# Shaping a nanobody against an acyl carrier protein

The target is an acyl carrier protein from Limisphaerales: MAHMVDTEKIKALLWSAVDELNLQLRRDQRLAKSPEERLTGEGGRLDSLGLINLLVLTEQRIEAEFGCSVMLADDRAMAADTNPFATLGTLTEHIRKTLEQKLS

The starting nanobody, numbered sequentially along its chain: QVKLQESGGGLVQPGGSLRLSCASSVPTSKIYFMGWYRQAPGKQRELVAGIFMFVMTEYADSVKGRFTISRDDAKNTVFLQMNSLTTEDTAVYYCNAIKSMLRRAQEYWGQGTQVTVSS

Co-folded model of the target and the binder:
């Protein structure tokens, strides 16, 4: 079954995961729901535990919505020319690419 | 439960090298993050180097160019190669792993291995 995965649906799933992560954070540590919000690298707001918590929450939502298990930090992520975990925007595109490959 | 066993620490002269090893009781291919932290007397524990799912690495600024983290999934082991050591690198070095669990990530720590850089 071929799927065209809607970026807006992916953003909705990711924003929901951000909302849950933010419930665990003080107000001054919370992530803004913006494609430009930096996660890792220069100016990034998350340490390694924070990033992995976000990825796990997102993977859970993907499984619930699409019925498949994905690992967002896999060999493809590691081979990328740019850091797919740099911002919420780059993470959104990484999720989309991962799902399109998984569902195709 | 993930168990982490560090080895390779010891006493070394300034400018010397050491290689730390951290063996994992579970396949390292199933661990999202493995890394090394260090804690010197009177200081807070700080990240030294980390490796995220094989190849995405991060380093503390103070060790960039001198330390290299690597991973061997056939041995379920993460290594820290430490070159050009200075007395400022003296600390207990701890292996850290983060594995996914239902609804949360779980953090695991080794017992630590002492690295002492002294002339």
């Amino acid at each position: 079954m071929a799927h065209m995965v809607d970026t807006e649906k992916i953003k909705a799933l990711l924003w929901s995961a951000v909302d849950e992560l933010n419930l665990q954070l003080r107000r001054d540590q919370r992530l803004a729901k913006s494609p430009e919000e930096r996660l890792t690298g220069e100016g990034g707001r998350l340490d390694s535990l924070g990033l992995i918590n976000l990825l796990v929450l997102t993977e859970q939502r993907i499984e619930a919505e699409f019925g498949c298990s994905v690992m967002l930090a896999d060999d493809r992520a590691m081979a990328a020319d740019t850091n797919p975990f740099a911002t919420l925007g780059t993470l959104t595109e990484h999720i989309r690419k991962t799902l399109e490959q998984k569902l195709s | 439960q993930v168990k982490l066993q560090e080895s390779g620490g010891g006493l070394v002269q300034p400018g010397g090298s050491l290689r730390l090893s951290c063996a994992s009781s579970v396949p390292t291919s199933k661990i999202y993050f493995m890394g090394w932290y260090r804690q010197a007397p009177g200081k807070q524990r700080e990240l030294v180097a980390g490796i995220f799912m094989f190849v995405m690495t991060e380093y503390a600024d103070s060790v960039k160019g001198r330390f290299t983290i690597s991973r061997d999934d056939a041995k379920n082991t993460v290594f820290l190669q430490m070159n050009s050591l200075t007395t400022e690198d003296t600390a207990v070095y701890y292996c850290n792993a983060i594995k996914s669990m239902l609804r949360r990530a779980q953090e695991y720590w080794g017992q630590g291995t002492q690295v002492t850089v002294s002339s």

All structures and binding effects here are computer predictions, not measurements.

## Around the target's Ser48

Binder Glu58, in CDR2, hydrogen-bonds to target Ser48. Does Glu58Tyr weaken or strengthen binding?

Result: It weakens predicted binding, so the starting design remains the template. The mutant has no reliable pose, leaving the cause uncertain.

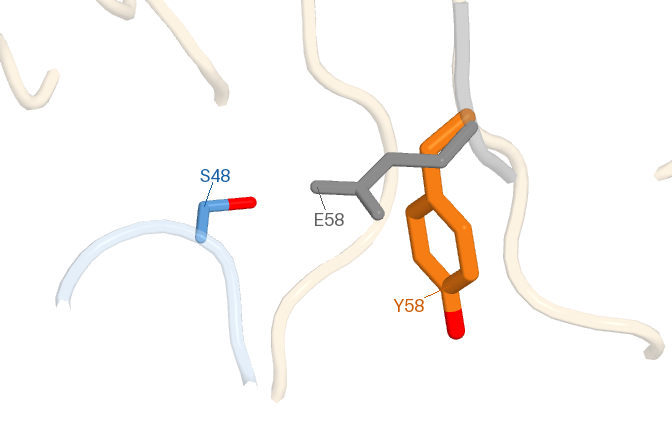
Glu58Tyr laid onto the template's pose, with the old side chain gray, the new one orange and target Ser48 blue. Each close-up shows one of several predicted models, with close polar atoms joined by dashes; the discussion ignores those that don't recur across predictions.

Binder Phe33, in CDR1, rests against target Ser48 and Ile52. Is Phe33Ala likely to make the binder stickier?

Result: No, likely less sticky. The mutant cannot be placed with confidence, but a methyl group probably leaves bare much of the surface the ring covered.

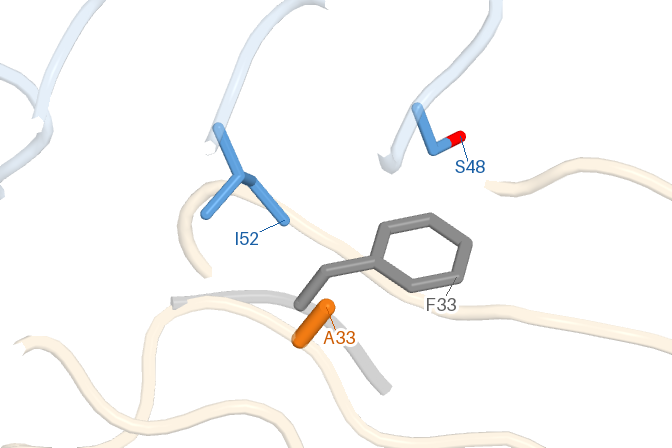
Phe33Ala beside target Ser48 and Ile52.

Glu58His puts an imidazole in place of the binder carboxylate that bonds to target Ser48. What's the binding verdict?

Result: Unfavorable, with weaker binding predicted. The pose is again uncertain. This template may prefer glutamate's charge or flexibility to either ring.

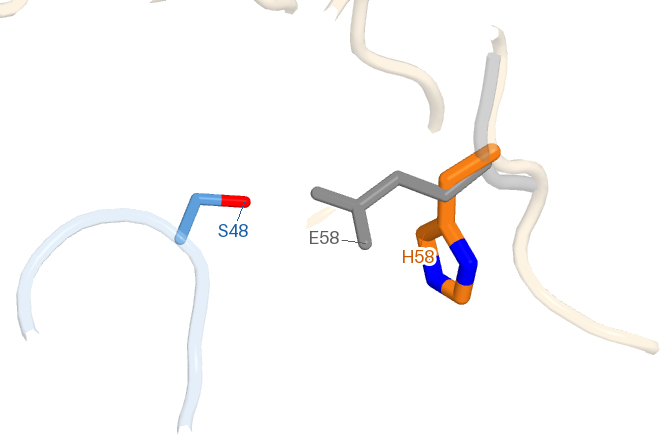
Glu58His laid onto the template's pose, near target Ser48.

## CDR2 and the target's loop

Binder Val55 touches target Met78. Does Val55Pro weaken or strengthen binding?

Result: It greatly strengthens predicted binding, and this mutant becomes the template. Pro55 meets target Asp75 as well as Met78. Binder Phe54 gains contacts with target Ala73 and Phe85, and binder Arg103 forms a salt bridge to target Glu63, although binder Glu58 loses its hydrogen bond. Proline restricts the backbone and may hold CDR2 in a shape that seats the neighboring ring.

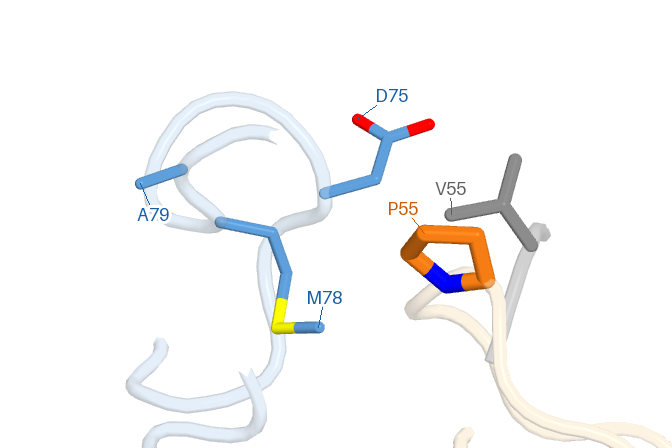
Val55Pro with target Asp75, Met78 and Ala79.

Binder Met53 lies against target Met71 and Ala73. Is Met53Val likely to make the binder stickier?

Result: No, a looser hold is expected. Val53 keeps target Ala73 but loses Met71, probably for lack of reach. Binder Asp73 also ends up near target Asp75, where like charges may repel.

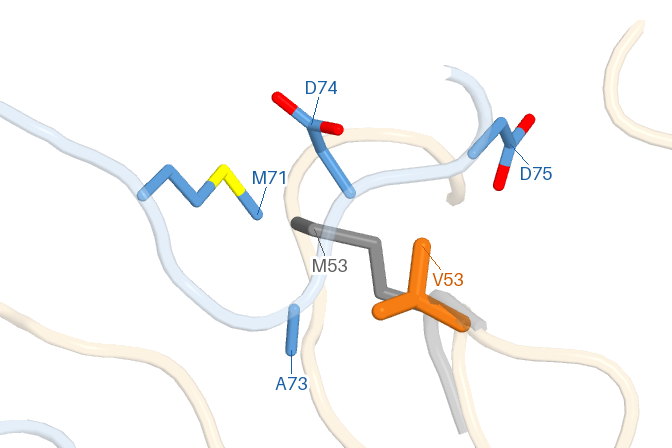
Met53Val with target Met71, Ala73, Asp74 and Asp75.

Binder Phe54 nestles among target Ala73, Met78 and Phe85. What's the binding verdict on Phe54Val?

Result: Unfavorable, as computed binding weakens. Valine touches the same three residues, but presumably fills this hydrophobic patch less completely than a broad ring.

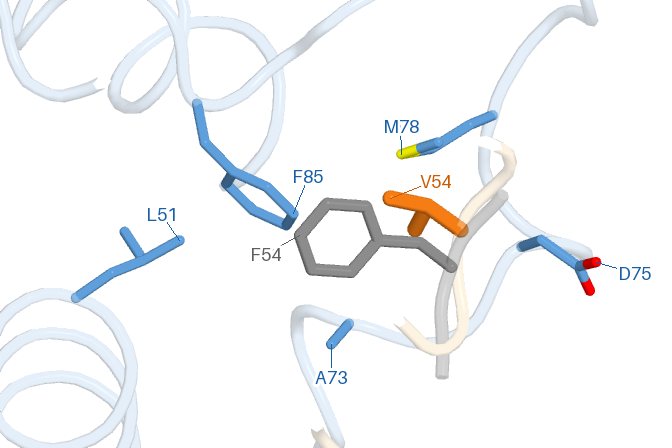
Phe54Val among target Ala73, Met78 and Phe85.

## The helix around target Ile52

Binder Phe52 sits on target Ser48, Leu51 and Ile52. Does Phe52Tyr weaken or strengthen binding?

Result: It strengthens modelled binding, and Tyr52 joins Pro55 in the template. The ring keeps its partners, while binder Tyr32 gains target Ala73 and binder Met56 gains target Thr40. No hydrogen bond appears for the added hydroxyl, so the benefit may come from a subtle change in fit.

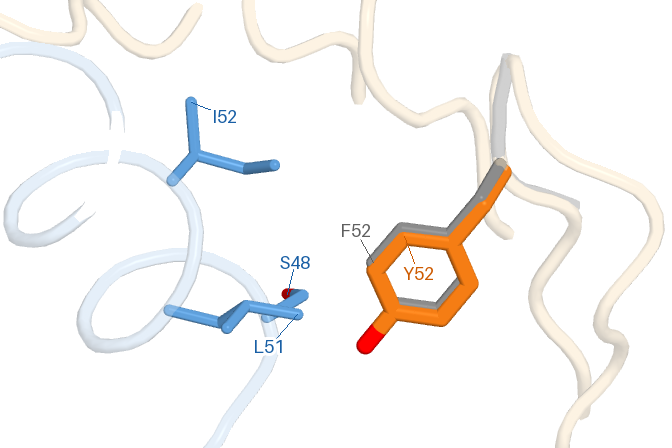
Phe52Tyr against target Ser48, Leu51 and Ile52.

Binder Ile98, in CDR3, contacts target Ser48, Leu49 and Ile52. Is Ile98Val likely to make the binder stickier?

Result: No, likely less sticky. Valine reaches only target Ile52, suggesting that isoleucine's one extra carbon helps span this part of the helix.

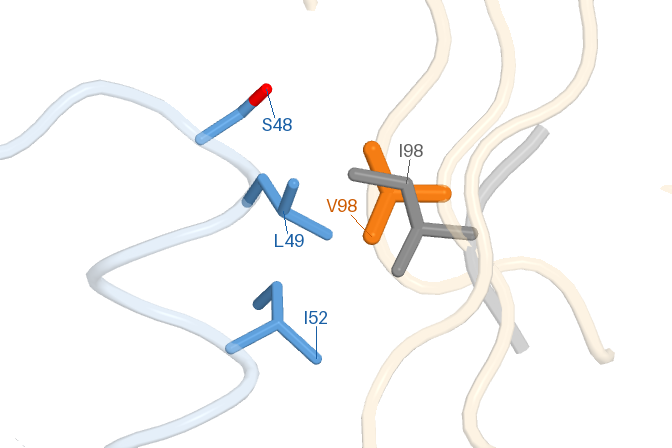
Ile98Val beside target Ser48, Leu49 and Ile52.

## The aromatic rings of CDR2

Phe54Tyr adds a hydroxyl to the binder ring lying against target Ala73, Met78 and Phe85. What's the binding verdict?

Result: Unfavorable, with lower predicted affinity. Tyr54 keeps those partners, adds target Asp75 and makes a backbone-to-backbone hydrogen bond with Ala73, while binder Met56 loses target Thr40. The contacts give no clear explanation, though a polar hydroxyl may be costly in this greasy patch.

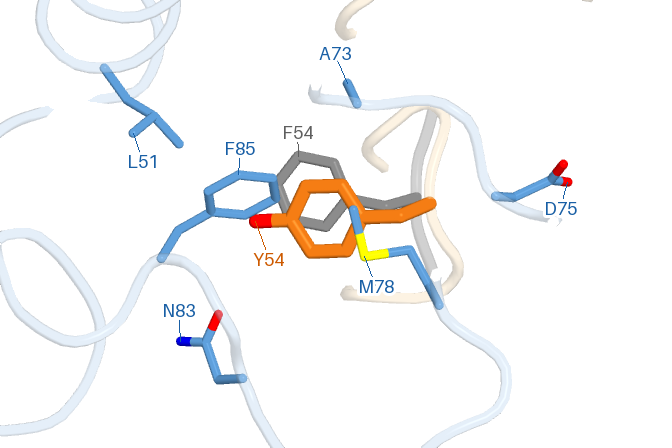
Phe54Tyr with target Ala73, Asp75, Met78 and Phe85.

Binder Tyr52 covers target Ser48, Leu51 and Ile52. Does Tyr52Ser weaken or strengthen binding?

Result: It sharply weakens predicted binding. Serine hydrogen-bonds to target Ser48, but the ring's packing disappears and the binder shifts. A small polar group apparently cannot replace that much nonpolar surface.

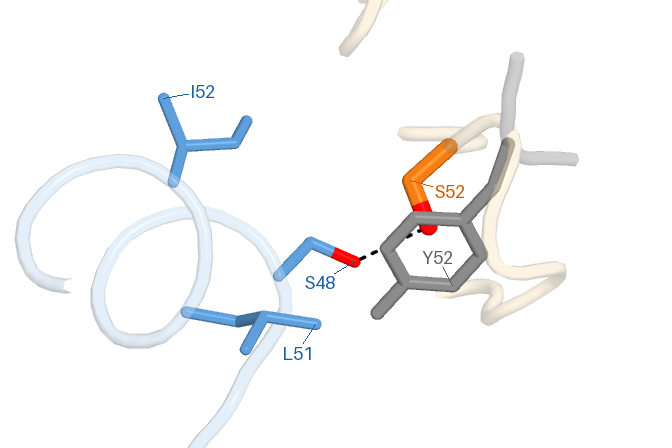
Tyr52Ser near target Ser48, Leu51 and Ile52.

## The CDR3 edge

Binder Arg104 only grazes target Gln24, Val56 and Gln60. Is Arg104Gly likely to make the binder stickier?

Result: No, it is expected to stick less well. Glycine also makes only glancing contact, and neighboring Arg103 loses its packing and backbone hydrogen bond with target Gln60, although binder Met101 picks up a bond there. Glycine's flexibility may unsettle the loop.

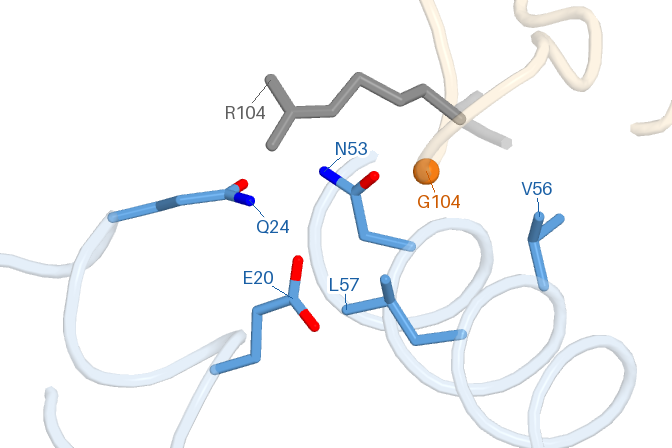
Arg104Gly with target Gln24, Asn53, Val56 and Leu57.

## CDR2 between the target's loop and helix

Binder Pro55 leans on target Met78. What's the binding verdict on Pro55Tyr?

Result: Unfavorable, with much weaker binding predicted. Tyrosine still touches target Met78, as valine did. Proline's advantage over both therefore seems to lie in backbone shape.

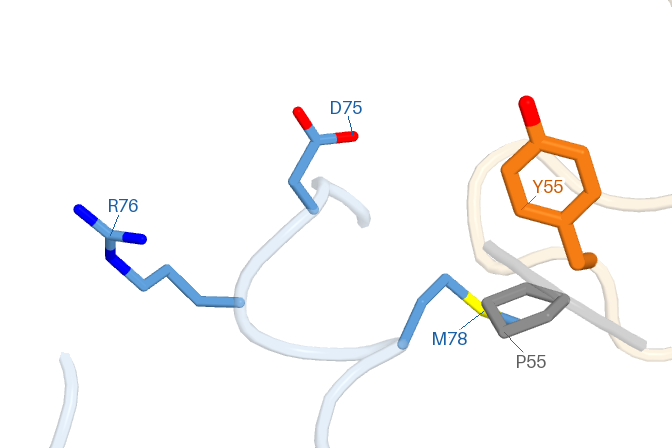
Pro55Tyr beside target Asp75, Arg76 and Met78.

Phe54Ile puts a branched chain where the binder's ring meets target Ala73, Met78 and Phe85. Does it weaken or strengthen binding?

Result: It greatly weakens computed binding. Ile54 touches target Pro84 and Phe85, giving up Ala73 and Met78. Hydrophobicity alone appears insufficient without the flat ring.

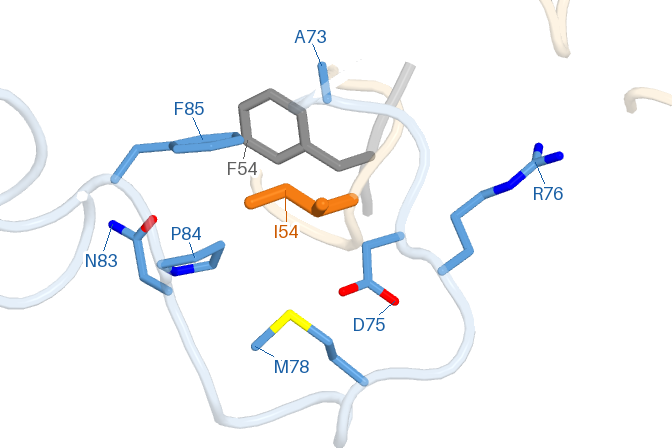
Phe54Ile with target Ala73, Met78, Pro84 and Phe85.

In the current template, binder Met53 lies along target Met71, Ala73 and Asp74. Is Met53Arg likely to make the binder stickier?

Result: No, likely less sticky. Arginine forms a salt bridge with target Asp75 but loses methionine's packing. Charged groups must shed water to pair up, so the bridge may not repay that loss.

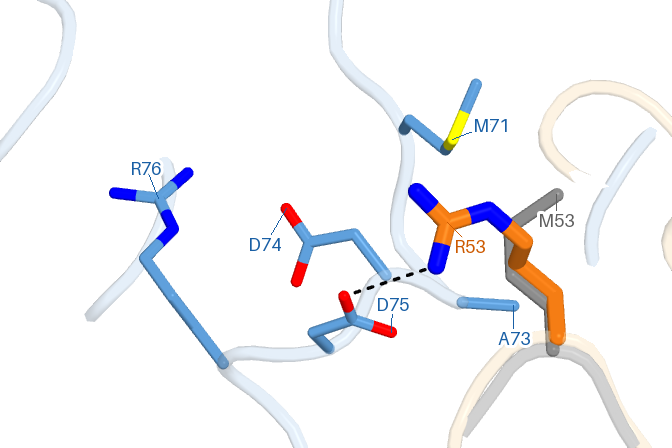
Met53Arg near target Met71, Ala73, Asp74 and Asp75.

Tyr52Leu replaces the binder ring on target Ser48, Leu51 and Ile52 with an aliphatic chain. What's the binding verdict?

Result: Unfavorable, with a large drop in predicted affinity. Leucine misses target Leu51, the binder moves, and its Phe54 loses target Ala73. The ring may help position the wider interface.

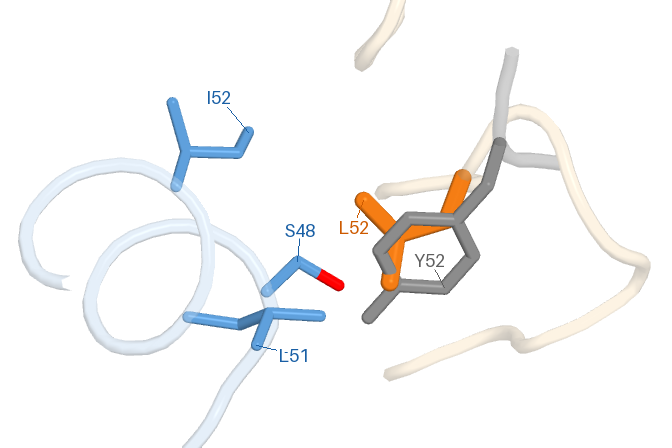
Tyr52Leu against target Ser48, Leu51 and Ile52.

Tyr52Ile swaps the same binder ring, on target Ser48, Leu51 and Ile52, for a chain that branches nearer the backbone. Does it weaken or strengthen binding?

Result: It severely weakens modelled binding. No dependable pose emerges, but alongside serine and leucine, this substitution suggests the position needs an aromatic ring.

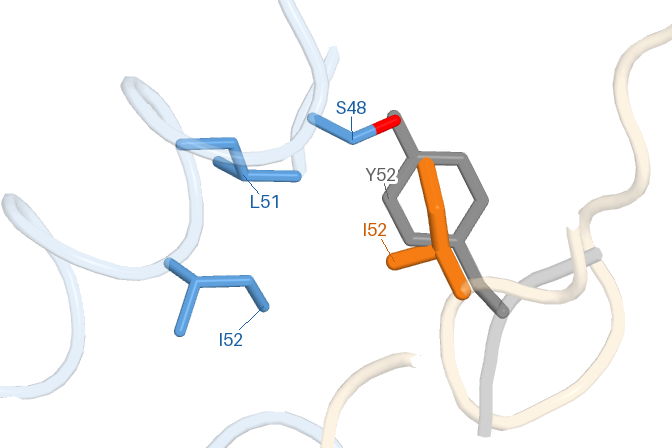
Tyr52Ile with target Ser48, Leu51 and Ile52.

## CDR1 across the helix and loop

Binder Tyr32 touches target Ile52, Val56, Met71 and Ala73. Is Tyr32Gln likely to make the binder stickier?

Result: Yes, likely stickier, and the mutant becomes the template. Gln32 retains target Ile52 and Ala73 and adds a hydrogen bond to Asp74. Target Arg76 now meets binder Met53 and forms a salt bridge with binder Asp73, while binder Pro55 gains target Ala80. The slimmer amide may let the target's loop settle closer, outweighing the lost contacts with its Val56 and Met71.

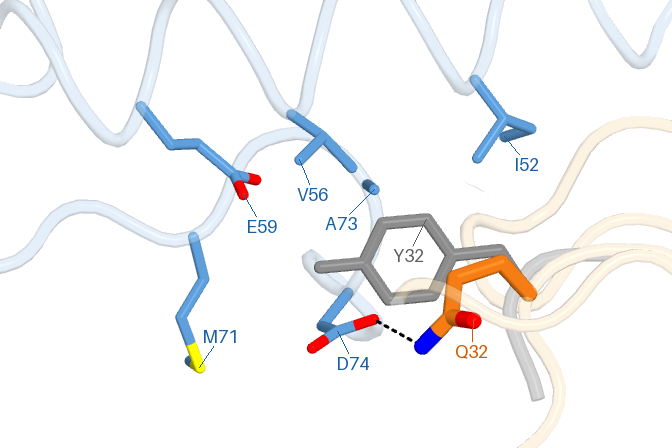
Tyr32Gln with target Ile52, Val56, Met71, Ala73 and Asp74.

## The whole interface

The best design combines Tyr32Gln + Phe52Tyr + Val55Pro. Its interface is confidently modelled, and its predicted binding is far better than the starting nanobody's.

Its sequence: QVKLQESGGGLVQPGGSLRLSCASSVPTSKIQFMGWYRQAPGKQRELVAGIYMFPMTEYADSVKGRFTISRDDAKNTVFLQMNSLTTEDTAVYYCNAIKSMLRRAQEYWGQGTQVTVSS

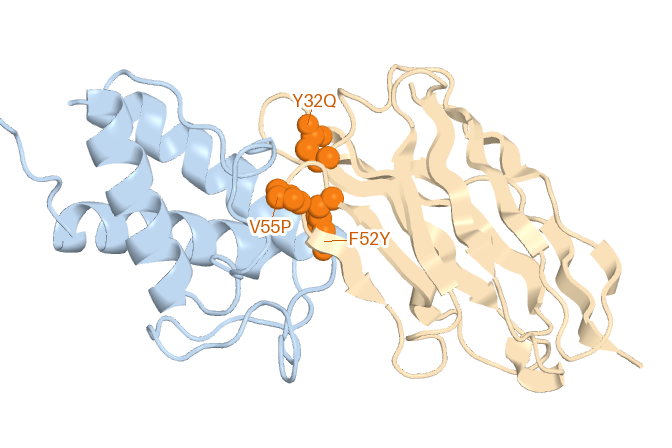
The final complex, with the target pale blue, the binder pale orange and the substituted side chains as orange spheres.

The predictions favor a binder that grips both the target's helix around Ser48 to Ile52 and its loop from Ala73 to Phe85. Against the helix, they favor an aromatic ring at binder position 52, preferably tyrosine, supported by the bulk of binder Phe33 and Ile98. Against the loop, the preferred binder has a plain phenyl ring at 54, a rigid proline at 55, a long, uncharged methionine at 53 and a hydrogen-bonding glutamine at 32.

They disfavor shrinking binder residues 33, 52, 53, 54 or 98, adding a hydroxyl at 54, and trading away all the packing at 52 or 53 for a polar bond. Glycine at binder position 104 also lowers predicted binding, as do tyrosine and histidine at 58, at least in the starting design.